The starting design is a 70-residue minibinder against UspA3, a universal stress protein from Methanobacterium.

Target sequence: MIYQTYKKILLPTNGSDYANKALKHAVWFASASGSEIIALNVINPSSLATLPEEHIRIQTLELLKEEGNKALQKIFDLLKSKTDENYPEKIKLTPVIKEGSPADTIVKTVEEEGIDLITIGTSGKQGVNRLLLGSLAEKVVMTAPCPVLVVH

Starting binder: SEVLERLIEYLRRSSEPEARELAERIQRALDDGDEAEAARLAARALLVYLYERGLARAEFRDGRFVFIAD

Structure prediction before any mutation:
């Protein structure tokens, strides 16, 4: 069946409503194909390089990890609500936190995990004949080695 | 397969030149016996097919399909 070509779906997750909207579409493909969802939070450590003291950088990194875990927990909770109580075990979701630049880390994860589809939310606006993507979604679309579903 | 043949026919009738080109690439891969390439292209065709049924839409950008949903 054509629907059974998806094994792993990547869902970049930052706790925003855009990620929540993208989850809906990831669930659809996972249900149709029997695929699992990898929810990925990316912490960009380059934002820490401007902080003057090591203990501040360490504290800030721990806060970013905490916020990443909260974002992943929200996605897990939303998955349960969207699939109803009858099917909570039917769709496997694996939360992952990685450090790096967001777009590069997403593309690396596709290669390392064998991702078949990326579902990514964006605040993009509809232009004349095309959707105007946000910067992350645009970079991912341009460089990913698998299909990308952009959700707005 | 019947589903794959229907997807190719659907793409061939699209008003989008890129969808018509995808249909021909899938057909060529099948004619060449390259089942892996045909399968990868068919997965893209599935997303385009679902878009035309109201689930999403496709835009072609810099040699790639961009699939978009609301």

All structures and binding changes here come from computational prediction, not measurement.

The binder's third helix lays Leu46, Leu47 and Leu50 against a largely aromatic surface that includes target Tyr6, Trp28 and Phe29. Its second strand pairs with the target's last strand, through backbone hydrogen bonds from Phe67 and Ala69. Its first strand reaches target Gln126, Arg130 and Leu131. Each variant is compared with the baseline, the best design so far, and every substitution is in the binder.

## Variant 1: Phe67→Ser

Phe67→Ser leaves the design a weaker predicted binder. Phe67 rests on target Leu149 while its backbone pairs with target Val150. Serine could make the same backbone bond, yet no reliable pose emerges, which suggests that the pairing needs nonpolar support from the side chain.

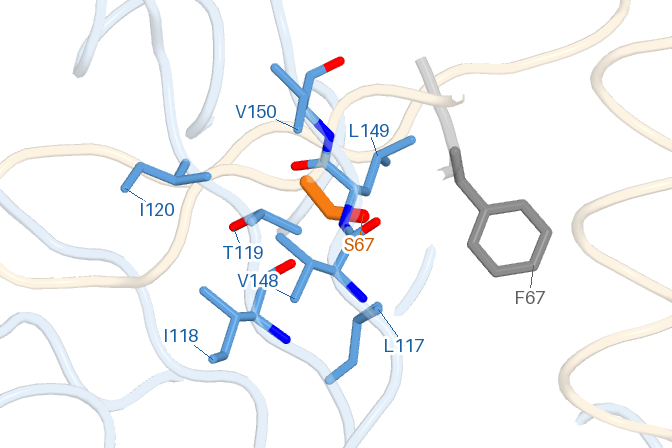
Phe67→Ser overlaid on the baseline pose, with the old side chain gray, the new one orange, and target residues including Leu149 and Val150 blue. Here and below, any dashes link polar atoms that lie close in one sampled model; only those that persist from model to model count as bonds in the text.

## Variant 2: Ala69→Ile

Carrying Ala69→Ile, the binder forms a weaker modelled interaction than the baseline. Ala69 sits against target His25 and pairs with the backbone of target Val150 and His152. With isoleucine the placement becomes uncertain, perhaps because a branched side chain crowds the paired strands.

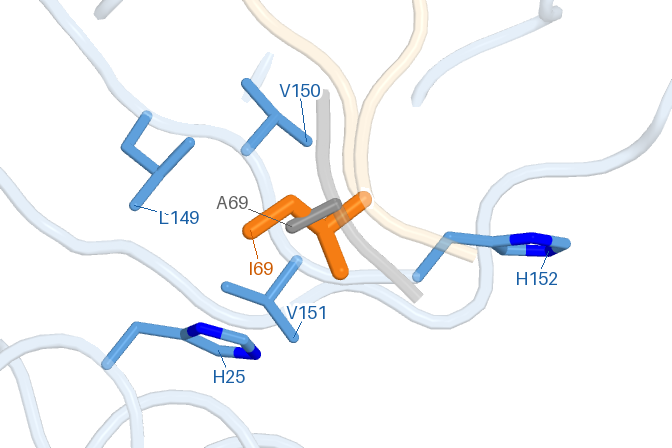
Ala69→Ile beside target His25, Val150 and His152.

## Variant 3: Asp62→Met and Arg64→Phe

With Asp62→Met and Arg64→Phe, predicted binding deteriorates. Both original residues touch target Met142, and Arg64 also meets target Val141 and hydrogen-bonds to the backbone of target Ala144. The more hydrophobic pair yields no dependable pose. Losing that hydrogen bond may matter, but the substitutions cannot be separated.

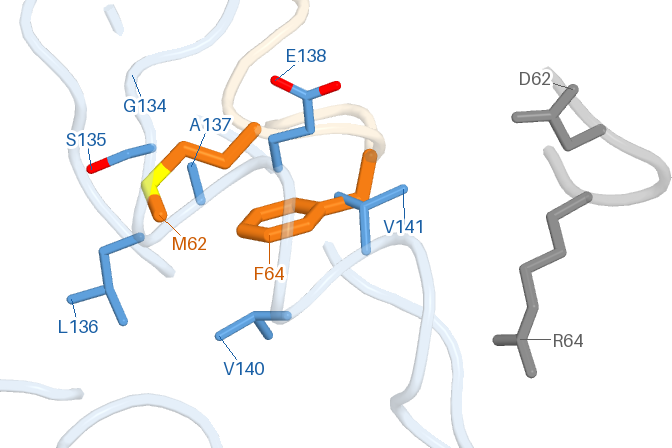
Arg64→Phe and Asp62→Met overlaid on the baseline pose, near target Glu138, Val140 and Val141.

## Variant 4: Glu59→Ile

Glu59→Ile makes for a weaker computed binder. Glu59 lies along target Arg130 and Leu131, hydrogen-bonding to the latter's backbone. Isoleucine's side chain offers neither a hydrogen bond nor a charge to complement the arginine, which may be why the complex is no longer well defined.

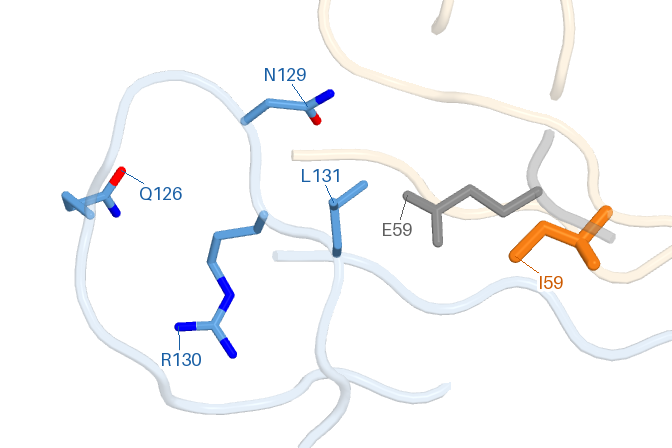
Glu59→Ile beside target Gln126, Arg130 and Leu131.

## Variant 5: Ala43→Ser and Phe67→Leu

With Ala43→Ser and Phe67→Leu, the predicted interaction is weaker than the baseline's. Ala43's backbone bonds to target Tyr6 and Phe67 covers target Leu149, whereas the variant cannot be placed reliably. Leucine may be a poor stand-in for the ring, or serine may be too polar for its surroundings.

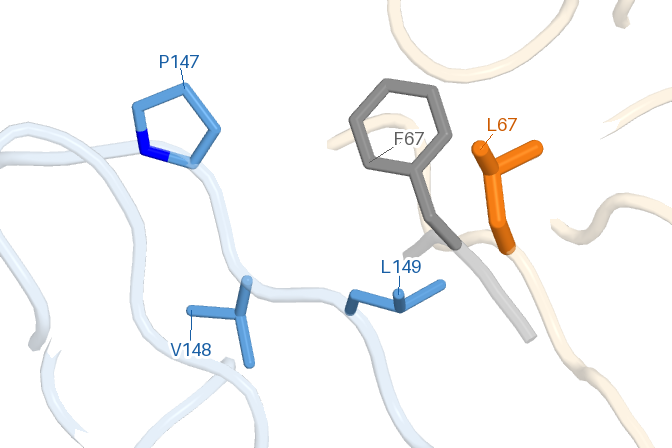
Phe67→Leu beside target Pro147, Val148 and Leu149.

## Variant 6: Ala69→Asp

For Ala69→Asp, binding is expected to deteriorate. Alanine's fit against target His25 gives way to an uncertain pose. Burying a charge could be costly, but since isoleucine also loses here, limited room is the simpler inference.

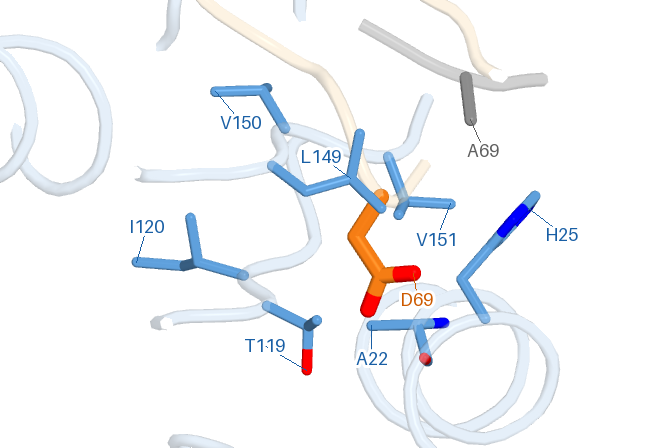
Ala69→Asp overlaid on the baseline pose, near target His25, Val150 and Val151.

## Variant 7: Ala43→Ile

Ala43→Ile leaves the design a stronger predicted binder. Where alanine offers a backbone hydrogen bond to target Tyr6, isoleucine reaches target Phe29, Ser33, Asp116 and Leu117, plausibly filling a partly hydrophobic hollow.

The binder also shifts. Glu35 gains a salt bridge to target Lys7, Ala39 settles against that lysine, and Ala42 meets target Ser33, although Phe67 comes off target Leu149. One side chain can thus rearrange contacts far from itself. Ile43 is carried forward.

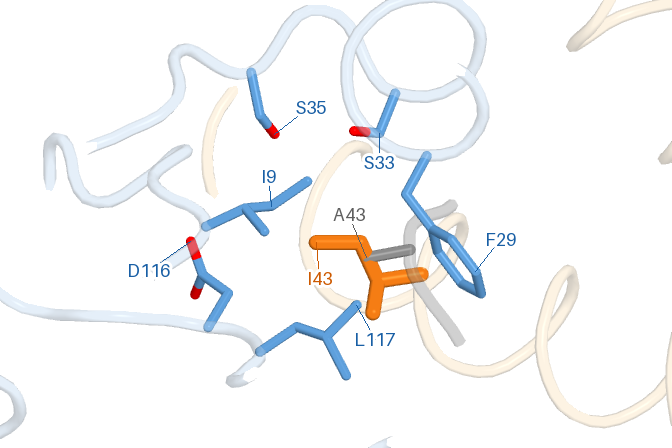
Ala43→Ile with the old binder overlaid on the new pose, near target Phe29, Ser33, Asp116 and Leu117.

## Variant 8: Ser1→Phe

Carrying Ser1→Phe, the binder forms a far weaker modelled interaction than the new baseline. Ser1 only grazes target Ser31 and Ala32, yet phenylalanine leaves no trustworthy pose. Crowding is possible, but such light contacts do not explain so large a loss.

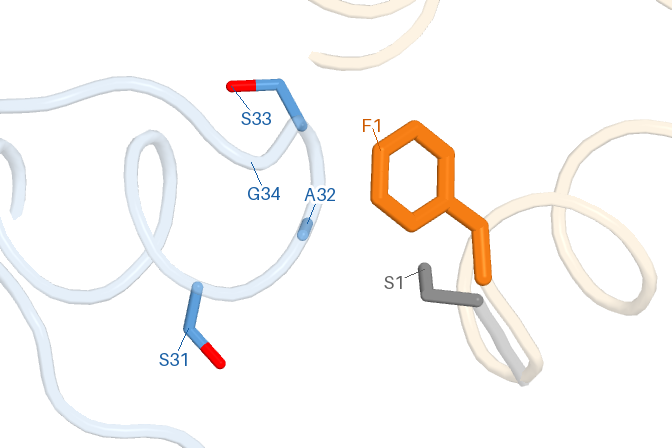
Ser1→Phe beside target Ser31 and Ala32.

## Variant 9: Glu2→Arg and Glu52→Leu

With Glu2→Arg and Glu52→Leu, predicted binding declines. Neither position touches the target consistently, before or after. Ile43 loses its contact with target Ser33, so the effect may be indirect, but its cause is unclear.

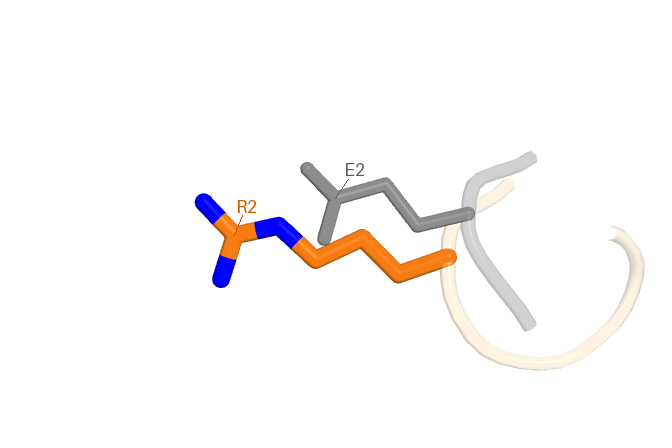
Glu2→Arg, with no target residue near enough to draw.

## Variant 10: Ser15→Asp and Ile43→Ala

Ser15→Asp and Ile43→Ala give a weaker computed binder. Position 15 stays off the interface, while position 43 trades the hollow by target Phe29 for a contact with target Pro147. The pose moves: Leu55 finds target Trp28 and Arg61 finds target Arg130, but Glu35 and Ala39 let go of target Lys7, and Val3 leaves target Ala32. Given variant 7, removing the isoleucine is the likely cause.

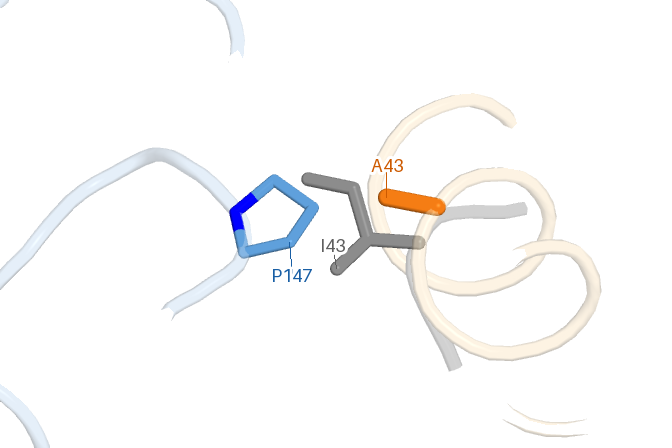
Ile43→Ala with the old binder overlaid on the new pose, near target Pro147.

## Variant 11: Arg40→Val and Leu50→Phe

With Arg40→Val and Leu50→Phe, the modelled interaction falls far below the baseline's. Arg40 only brushes target Asp116, while Leu50 nestles against target Trp28 and Phe29. The variant has no settled pose. A rigid ring may fit poorly among those aromatics, though Val40 could also contribute.

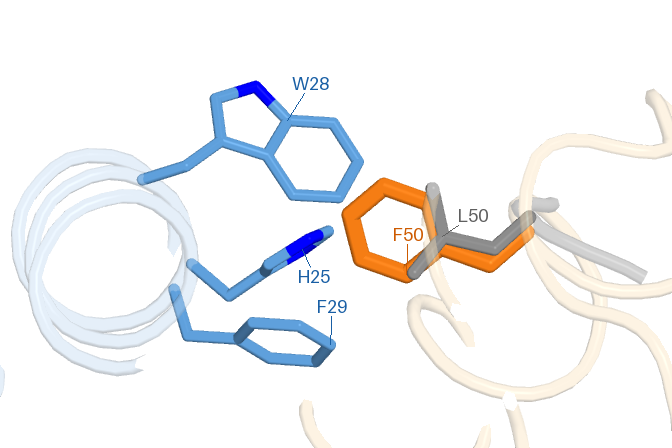
Leu50→Phe overlaid on the baseline pose, near target His25, Trp28 and Phe29.

## Variant 12: Arg57→Met and Asp62→Pro

For Arg57→Met with Asp62→Pro, predicted binding deteriorates sharply. Arg57 hydrogen-bonds to target Gln126, and Asp62 skims target Met142. Methionine cannot replace that bond, and proline may distort the loop between the binder's strands. Either could explain the poorly defined complex.

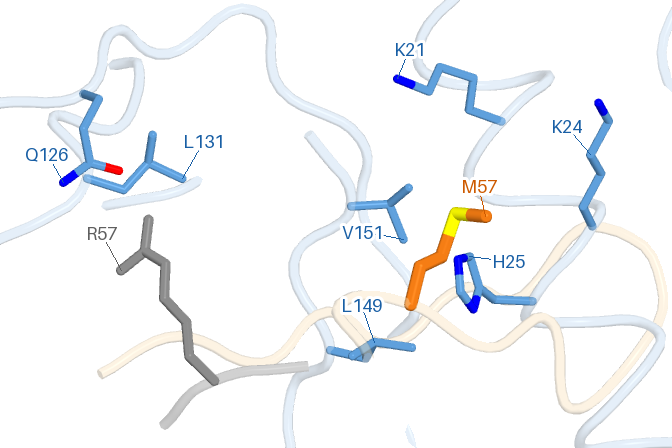
Arg57→Met overlaid on the baseline pose, near target His25, Gln126 and Leu131.

## Variant 13: Glu35→Ser and Ala69→Gly

Glu35→Ser and Ala69→Gly leave a much weaker predicted binder, with no reliable placement. Serine cannot keep the salt bridge to target Lys7. Glycine removes the methyl group facing target His25 and may loosen the paired strand. Their separate costs are unknown.

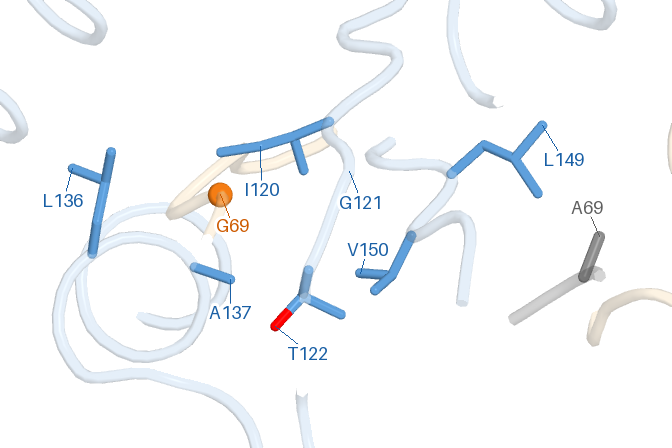
Ala69→Gly overlaid on the baseline pose, near target Ile120, Leu149 and Val150.

## Variant 14: Glu2→Arg and Leu46→Gly

Carrying Glu2→Arg and Leu46→Gly, the binder forms a far stronger predicted interaction than the baseline. Leu46 presses on target Trp28, Phe29 and Ala32, whereas glycine hardly reaches the rings. In exchange, Val3 and Leu7 of the binder's first helix close onto target Trp28, and Ser1 hydrogen-bonds to the backbone of target Ser31.

Removing the leucine seemingly makes room for that helix to engage. Position 2 has no lasting target contact with either residue, though an indirect role for the arginine is not excluded. Both substitutions join the baseline.

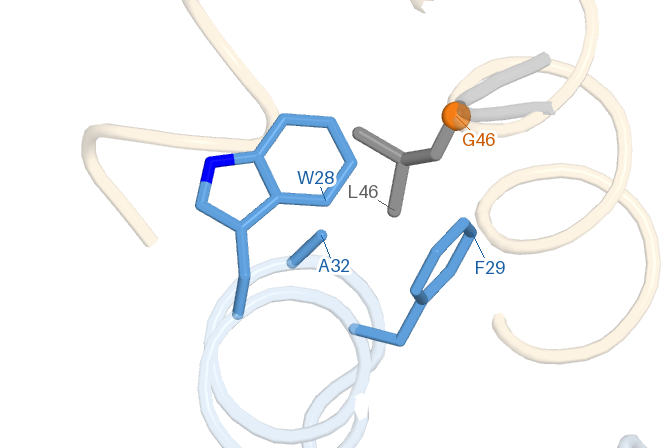
Leu46→Gly beside target Trp28, Phe29 and Ala32.

## Variant 15: Leu47→Ile and Arg64→Glu

With Leu47→Ile and Arg64→Glu, computed binding drops steeply and the pose becomes uncertain. Leu47 fits against target Phe29 and Leu149, where isoleucine's earlier branch may sit badly. Glutamate's side chain cannot donate a hydrogen bond to the backbone of target Ala144 as arginine can. Either change could be responsible.

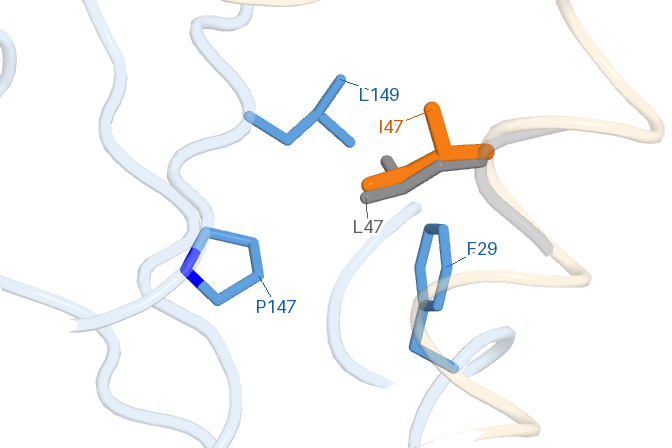
Leu47→Ile overlaid on the baseline pose, near target Phe29, Pro147 and Leu149.

## Variant 16: Ala39→Tyr

Ala39→Tyr makes the design a far weaker predicted binder. Ala39 lies close against target Lys7 and Ser33. Tyrosine gives no convincing pose, probably because its ring needs more room than this junction offers.

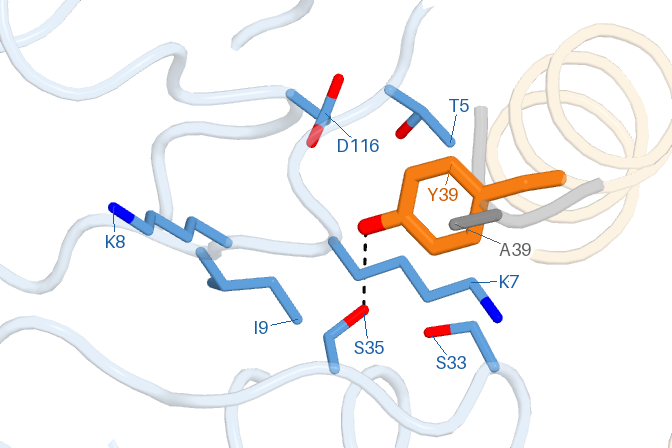
Ala39→Tyr beside target Lys7, Ser33 and Asp116.

## Variant 17: Gly46→Ile

With Gly46→Ile, the modelled interaction is much weaker than the baseline's. Glycine leaves space beside target Trp28 and Phe29, and with isoleucine there the binder finds no clear seat. This single substitution supports the idea that the space itself is useful.

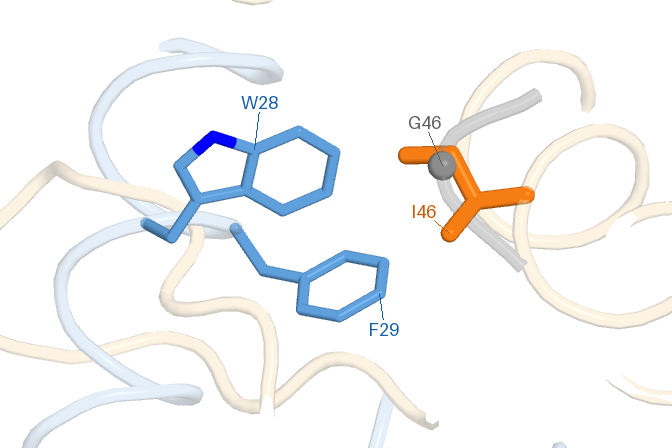
Gly46→Ile overlaid on the baseline pose, near target Trp28 and Phe29.

## Variant 18: Glu35→Asp and Gly46→Leu

For Glu35→Asp with Gly46→Leu, predicted binding deteriorates greatly. Leucine regains target Trp28, Phe29 and Ala32, and Ser1 bonds to the backbone of target Ala32, but Val3 and Leu7 lose the tryptophan. Arg2 is still present, which suggests that position 46 governs the first helix's access. The shorter Asp35 also scarcely reaches target Lys7, so the lost salt bridge may share the blame.

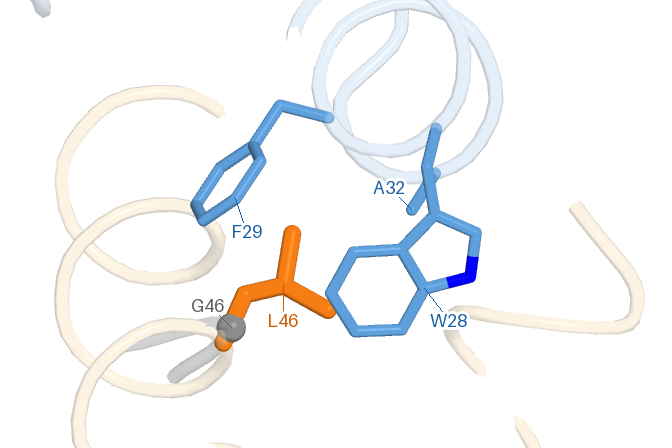
Gly46→Leu beside target Trp28, Phe29 and Ala32.

## What this target wants

The best design is variant 14, which carries Glu2→Arg, Ala43→Ile and Leu46→Gly. It is predicted to bind far better than the start, with a confidently modelled interface.

Final binder: SRVLERLIEYLRRSSEPEARELAERIQRALDDGDEAEAARLAIRAGLVYLYERGLARAEFRDGRFVFIAD

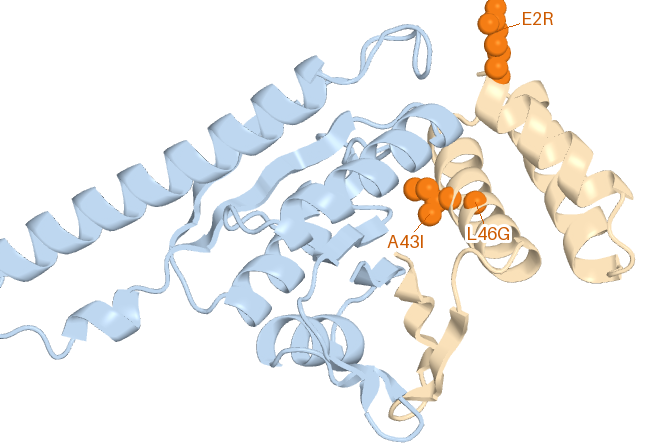
The final complex, with the target pale blue, the binder pale orange and side chains that differ from the start as orange spheres.

On the binder's third helix, the predictions favor aliphatic side chains around target Phe29: isoleucine at 43 and the existing leucines at 47 and 50. They favor small residues nearby, with alanine at 39 and glycine at 46, the latter apparently letting Val3 and Leu7 reach target Trp28. Glutamate at 35 has the length to pair with target Lys7.

Along the strands, they favor keeping Phe67 and Ala69 where the backbones pair, and hydrogen-bonding side chains at Arg57, Glu59 and Arg64. The evidence for positions 35, 47, 50, 57 and 64 is less certain, since it comes only from paired substitutions. The changes they most clearly disfavor are bulk at binder positions 1, 39 and 46, a larger residue at 69, a small polar one at 67, and a nonpolar one at 59.